The starting design is an 88-residue minibinder for a HlyU family transcriptional regulator from an unclassified Neptuniibacter, shown here as what may be a single domain.

Target: MSLIKKISEFFTANKTEPESTSSFIEVEYNGYIIKPMPISEDAGYRVNGLIEKGEQSHRFIRADVLMEETQCADEMVRKAKCMIDQQGDTIFR

Starting binder: GLRLRIRVSGDGTVTFTYTPNDDGTSDATLNFTNRSDEAQLVRFTLEDEDGTVLKTIRVTVPPRGSTVTAEFKIPKKYGADDITVEID

Here is the predicted structure of the unmutated complex.
Amino acid sequence: MSLIKKISEFFTANKTEPESTSSFIEVEYNGYIIKPMPISEDAGYRVNGLIEKGEQSHRFIRADVLMEETQCADEMVRKAKCMIDQQGDTIFR
Amino acid sequence: GLRLRIRVSGDGTVTFTYTPNDDGTSDATLNFTNRSDEAQLVRFTLEDEDGTVLKTIRVTVPPRGSTVTAEFKIPKKYGADDITVEID
Repeated sequence: MSLIKKISEFFTANKTEPESTSSFIEVEYNGYIIKPMPISEDAGYRVNGLIEKGEQSHRFIRADVLMEETQCADEMVRKAKCMIDQQGDTIFR
Repeated sequence: GLRLRIRVSGDGTVTFTYTPNDDGTSDATLNFTNRSDEAQLVRFTLEDEDGTVLKTIRVTVPPRGSTVTAEFKIPKKYGADDITVEID
């Protein structure tokens, strides 16, 4: 490995990613906005996020963690779509 | 028999849903509504019969009707009748 490549890998590895949560694009689904917001924990990422419609908001959170941050965000979106399909606006009550 | 307890430490209303999964687990899902005028730090704990805390969710719930869904994945050997939910 050349010194230049090692220095480049060093800077890349030390780059603080600004709010990886900003890379989890909000998803519009049936008039709702789904905002995945993984929580960094020691063993991975806890599934967490908000479901919004207008000024109303509902939080979904699970006890289990997943190792991959993107997988975690995708799981929150999947669960949010299920909740919207099953409950609609009653999630805000 | 085998028993699990979910304790909810908050002032509000809670409902419970049990959903079996295809992967040897079940989802224990709680919906909590904070009807008070103050934000609450709500704690959901999954405990075994001996009172050992297995998992914990802590979440701040905004006031005046804000809602949260908190979910535990549990082994399928625990059926719906093996789980109790207490709010205190």

The binder's sixth strand pairs with a target strand, with T67, T69 and E71 making backbone hydrogen bonds to target R59, I61 and A63. At one end, binder T33 and R35 hydrogen-bond to the backbone of target R93. Toward the other, binder D27 forms a salt bridge with target K79, and E71 with R62 and K79. From the fifth strand, binder K55 and I57 rest against target A63.

All structures and binding outcomes here are computed, not measured. Each candidate is made from, and compared with, the best design so far, called the reference.

## Candidate 1

Problem: Assume E71Y is introduced. Is binding predicted to drop?

Solution: Yes, it is predicted to drop sharply. Tyrosine keeps the backbone pairing and still lies against target F60 and R62, but the salt bridges to R62 and K79 disappear. Binder I57 also loses touch with R62, and T69 with F60. A neutral ring probably cannot replace a negative charge beside these basic residues.

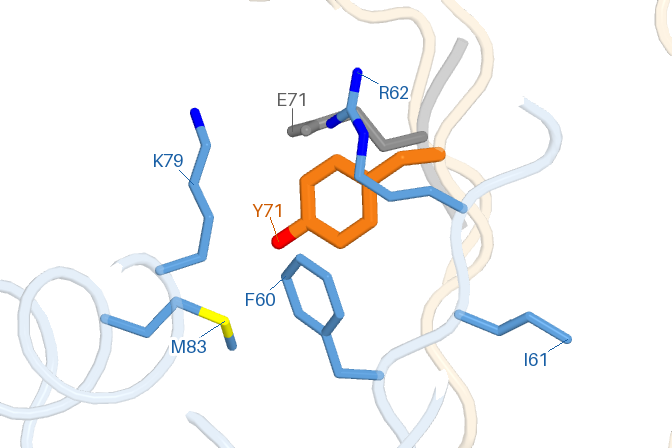
E71Y near target F60, R62 and K79, with the old side chain gray, the new one orange and target residues blue. Throughout, dashed lines are the polar contacts of just the one model drawn; the text goes by what most predictions agree on, which may be fewer bonds.

## Candidate 2

Problem: Suppose R35K+A70K is introduced. What happens to binding?

Solution: It is predicted to weaken greatly, and no reliable bound arrangement emerges. In the reference, the loop residue R35 hydrogen-bonds to the backbone of target R93, while A70 only grazes I61. Lysine may fail to reproduce arginine's bond, or be too long for position 70. The effects cannot be separated here.

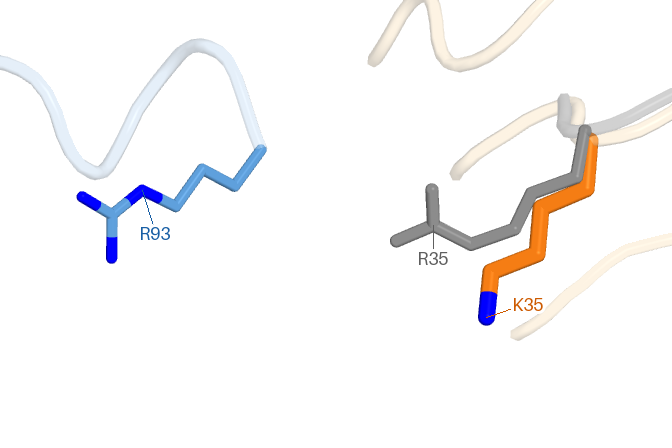
R35K near target R93, overlaid on the reference pose.

## Candidate 3

Problem: Is T67L+T69S worth ordering: does it bind better or worse than the reference?

Solution: Better, by prediction, so it becomes the reference. Leucine keeps the backbone pairing with target R59 and the packing on H58, but gives up threonine's hydrogen bonds to H58 and I91 and its contact with R93. Serine keeps a hydrogen bond to H58 and the pairing with R59 and I61, while no longer touching F60 or M83.

Binder V59 and V68 now pack against target I61. The strands may settle together more comfortably, though this candidate alone cannot show which change helps.

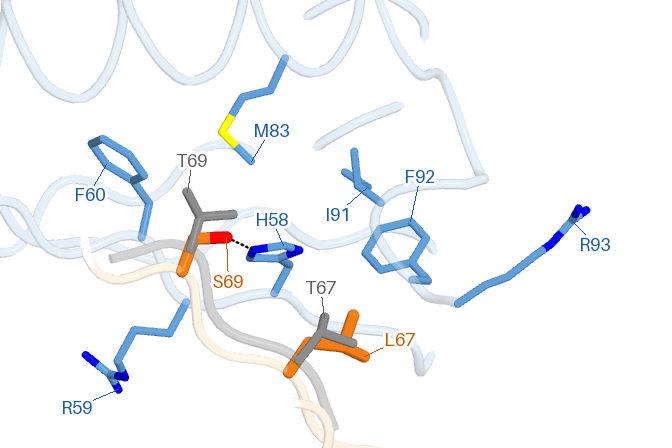
T67L+T69S near target H58, F60, M83 and I91.

## Candidate 4

Problem: Does S69A+E71V give the target a stronger partner than the reference?

Solution: No, a much weaker one is predicted, with no dependable placement on the target. Alanine lacks the hydroxyl that S69 offers target H58, and valine lacks the charge that E71 offers R62 and K79. Losing that charge could be enough, given candidate 1, but either change may contribute.

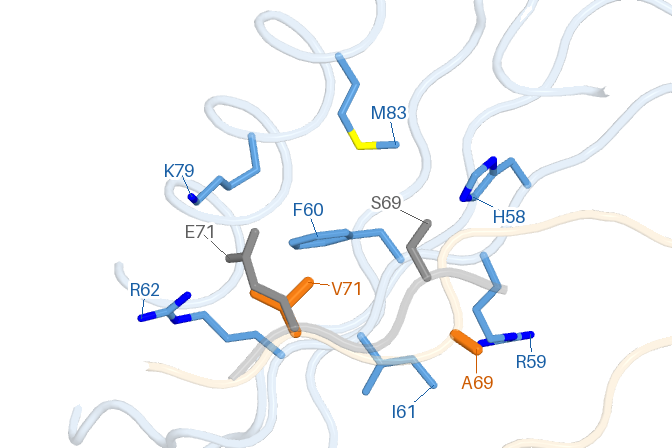
S69A+E71V near target H58, R62 and K79, overlaid on the reference pose.

## Candidate 5

Problem: Rate F72R: does it help, hurt or make no difference?

Solution: It hurts predicted binding badly, leaving the complex uncertain. F72 packs against target A63 at the end of the paired strands. Arginine trades a hydrophobic ring for a flexible, positive side chain, which probably covers this small nonpolar residue poorly and may be unwelcome near target R62.

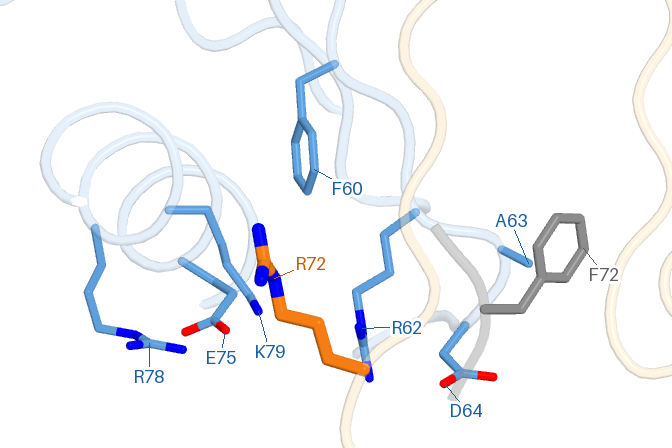
F72R near target R62, A63 and D64, overlaid on the reference pose.

## Candidate 6

Problem: Which word fits the binding of the E71K variant, stronger or weaker?

Solution: Far weaker, in the prediction, and the binder finds no convincing position. The change puts a positive charge where glutamate pairs with target R62 and K79, so attraction probably turns into repulsion.

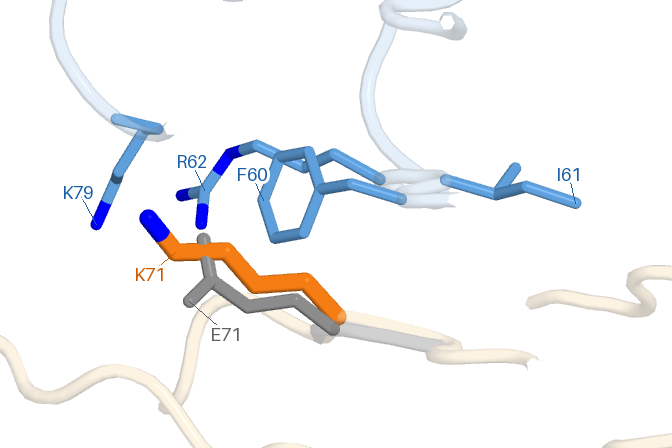
E71K near target F60, R62 and K79, overlaid on the reference pose.

## Candidate 7

Problem: Assume K55Y+V68Y is introduced. Is binding predicted to fall?

Solution: Yes, it is predicted to fall steeply, with no trustworthy bound structure. In the reference, K55 touches target A63 and forms a salt bridge with D64, while V68 packs against R59 and I61. Tyrosine removes the charge at 55 and may crowd the strand pairing at 68. Either could be responsible.

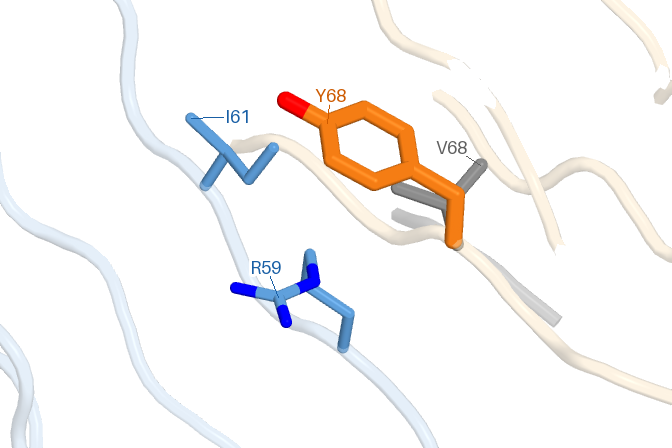
V68Y near target R59 and I61, overlaid on the reference pose.

## Candidate 8

Problem: Suppose the binder carries D27T+E71D. What becomes of its binding?

Solution: It is expected to weaken severely, and how it would sit is unclear. In the reference, both D27 and E71 form salt bridges with target R62 and K79. Threonine removes one charge, and aspartate holds the other on a shorter side chain that may not reach. Because they change together, this does not establish that aspartate alone would fail.

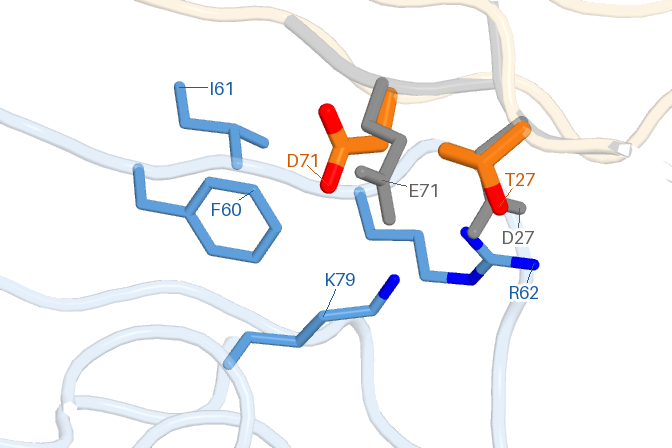
D27T+E71D near target R62 and K79, overlaid on the reference pose.

## Candidate 9

Problem: Before ordering L67T, should we expect it to bind better or worse than the reference?

Solution: Better; predicted binding improves, and this becomes the reference, with S69 retained. Leucine offers only packing on target H58 and backbone pairing with R59. Threonine keeps these, touches F92, and hydrogen-bonds to H58 and the backbones of S57 and I91. Binder T33 and R35 also regain their bonds to the R93 backbone, although V68 stops packing on I61 and S69 on H58.

A small hydroxyl-bearing side chain seems to suit this polar pocket. The gain in candidate 3 therefore appears to come from T69S, despite the leucine.

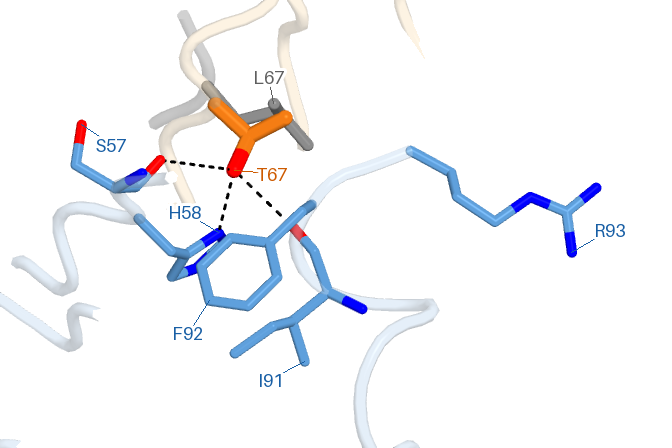
L67T near target S57, H58, I91 and F92.

## Candidate 10

Problem: Can you check whether E71S makes a stronger partner than the reference?

Solution: It makes a far weaker one in the model, without a credible docked position. Serine is polar, but too short and uncharged to replace glutamate's salt bridges with target R62 and K79 or its packing on F60. Polarity alone is apparently insufficient.

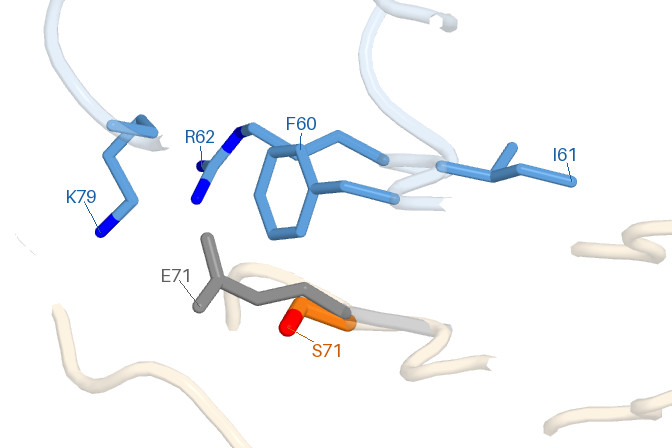
E71S near target F60, R62 and K79, overlaid on the reference pose.

## Candidate 11

Problem: Is A70S helpful, harmful or neutral?

Solution: Very harmful to predicted binding, with the binder's placement left in doubt. A70 makes only glancing contact with target I61, so the contacts do not explain so large an effect. Perhaps this spot in the pairing strand tolerates neither added bulk nor polarity, which would also fit the lysine in candidate 2.

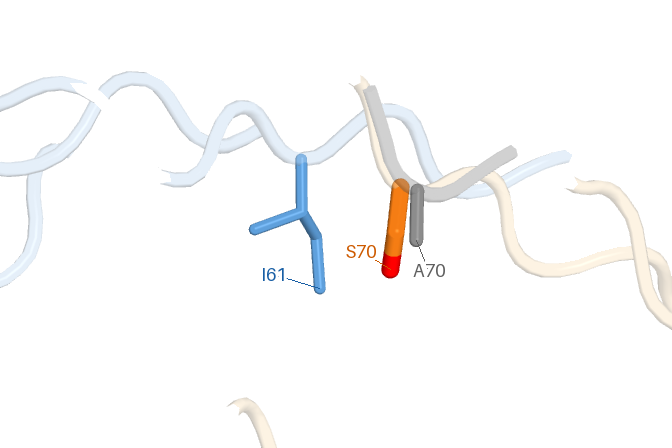
A70S near target I61, overlaid on the reference pose.

## Candidate 12

Problem: Choose the word for the I57V variant's binding: stronger or weaker?

Solution: Neither; it is predicted to be about equal, and the reference keeps isoleucine. Valine is one carbon smaller but still branched and hydrophobic, and it packs against the same target residues, I61 and A63.

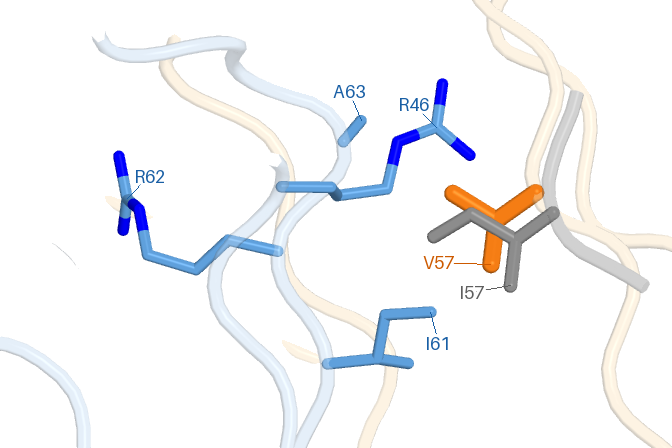
I57V near target I61 and A63.

## Candidate 13

Problem: Assume I57A is introduced. Does predicted binding drop?

Solution: Yes, it is predicted to drop. Where isoleucine packs against target I61 and A63, alanine merely brushes I61 and R46. Binder K55 gains contact with target D64, but D27 loses its salt bridge to R62. Taken with the valine result, this suggests that position 57 needs a minimum of hydrophobic bulk.

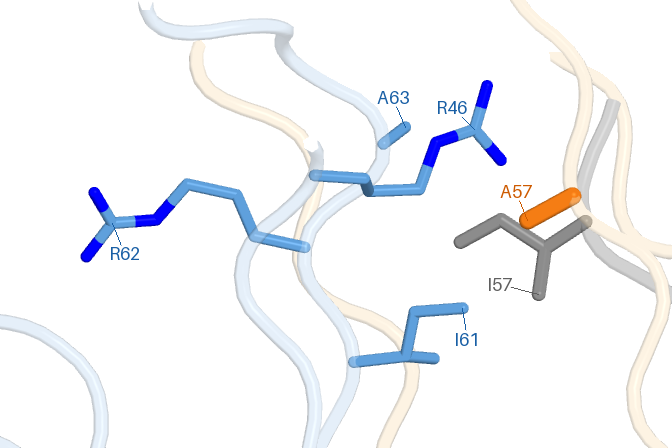
I57A near target R46, I61 and A63.

## Candidate 14

Problem: Suppose T19V is introduced. How does binding respond?

Solution: Little change is predicted, and the reference stands. Position 19 lies in the binder's second strand, where neither threonine nor the similarly shaped valine makes lasting contact with the target. The binder shifts its pose, with no clear gain or cost.

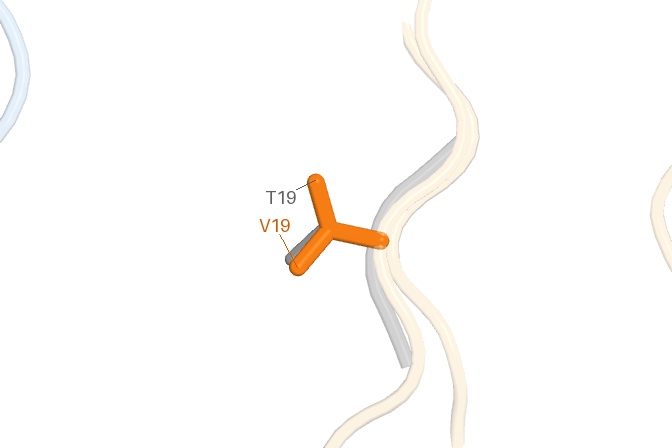
T19V, with the reference binder overlaid on the new pose and no target residue close enough to draw.

## Candidate 15

Problem: If we order T19V+V68A, should it bind better or worse than the reference?

Solution: Much worse, according to the prediction. Position 19 remains away from the target. V68 packs against target R59, whereas alanine only skims H58 and R59, and binder D27 loses its salt bridge to R62. Since T19V alone is about neutral, the lost packing at 68 is the likely cause.

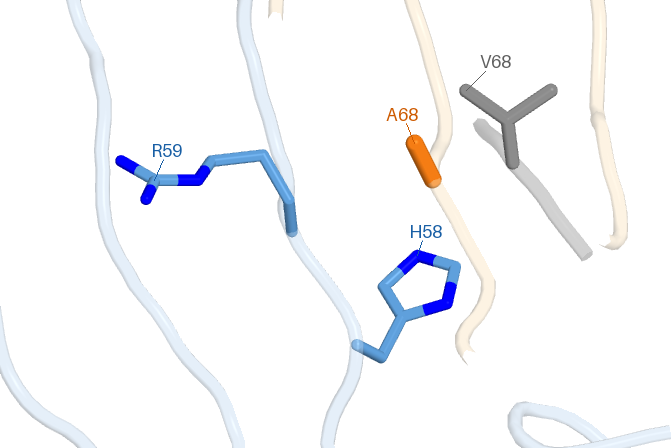
V68A near target H58 and R59.

## Candidate 16

Problem: Does L41R+V68A offer the target a stronger partner than the reference?

Solution: No, a weaker one is predicted. Neither leucine nor arginine at position 41, in the fourth strand, steadily touches the target. Alanine at 68 again gives up valine's packing on target R59, and a new backbone hydrogen bond between binder S69 and target H58 does not appear to compensate. V68A is again the likely cause, though the contacts do not clearly explain why the loss is smaller than in candidate 15.

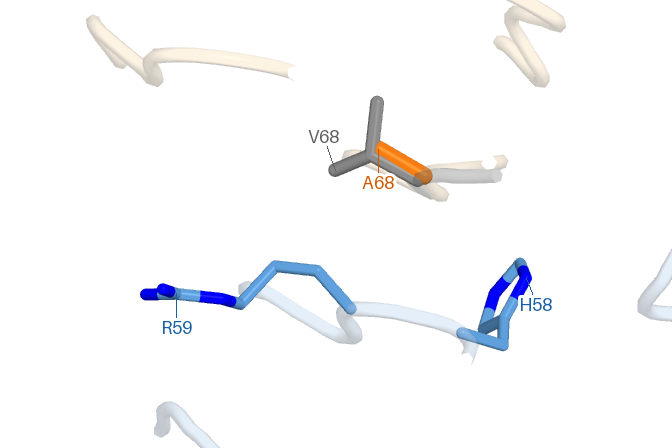
V68A near target H58 and R59.

## What the target favors

The best design is candidate 9: GLRLRIRVSGDGTVTFTYTPNDDGTSDATLNFTNRSDEAQLVRFTLEDEDGTVLKTIRVTVPPRGSTVSAEFKIPKKYGADDITVEID

It differs from the start only by T69S, yet is predicted to bind far better. Serine keeps the hydrogen bond to target H58 while shedding packing contacts, so the advantage may be an easier fit between the strands; the contacts alone do not settle it.

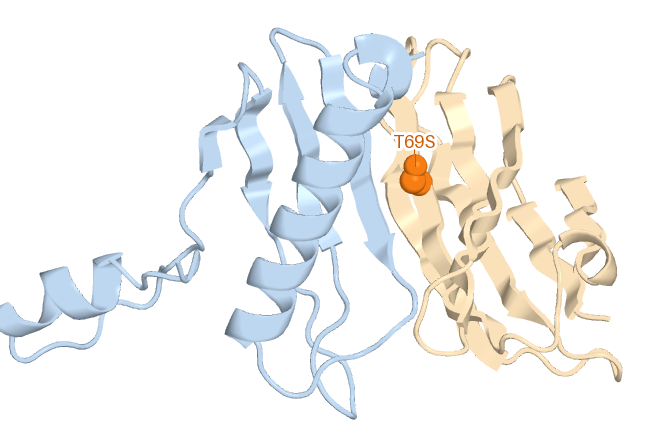
The final complex, with the target pale blue, the binder pale orange and the changed side chain, S69, as orange spheres.

The predictions favor a binder that pairs its strand along target R59 to A63 and presents small hydroxyl-bearing side chains toward H58: threonine at binder position 67 and serine at 69. They favor glutamate at 71, facing target R62 and K79, with D27 alongside. Hydrophobic support comes from isoleucine or valine at 57 against target I61 and A63, valine at 68 against R59, and phenylalanine at 72 against A63. Alanine is best kept at 70. Binder T33 and R35 hold the backbone of target R93, though neither is tested alone.

The predictions argue against removing or reversing the charge at 71, putting arginine at 72, shrinking 57 or 68 to alanine, or placing even serine at 70.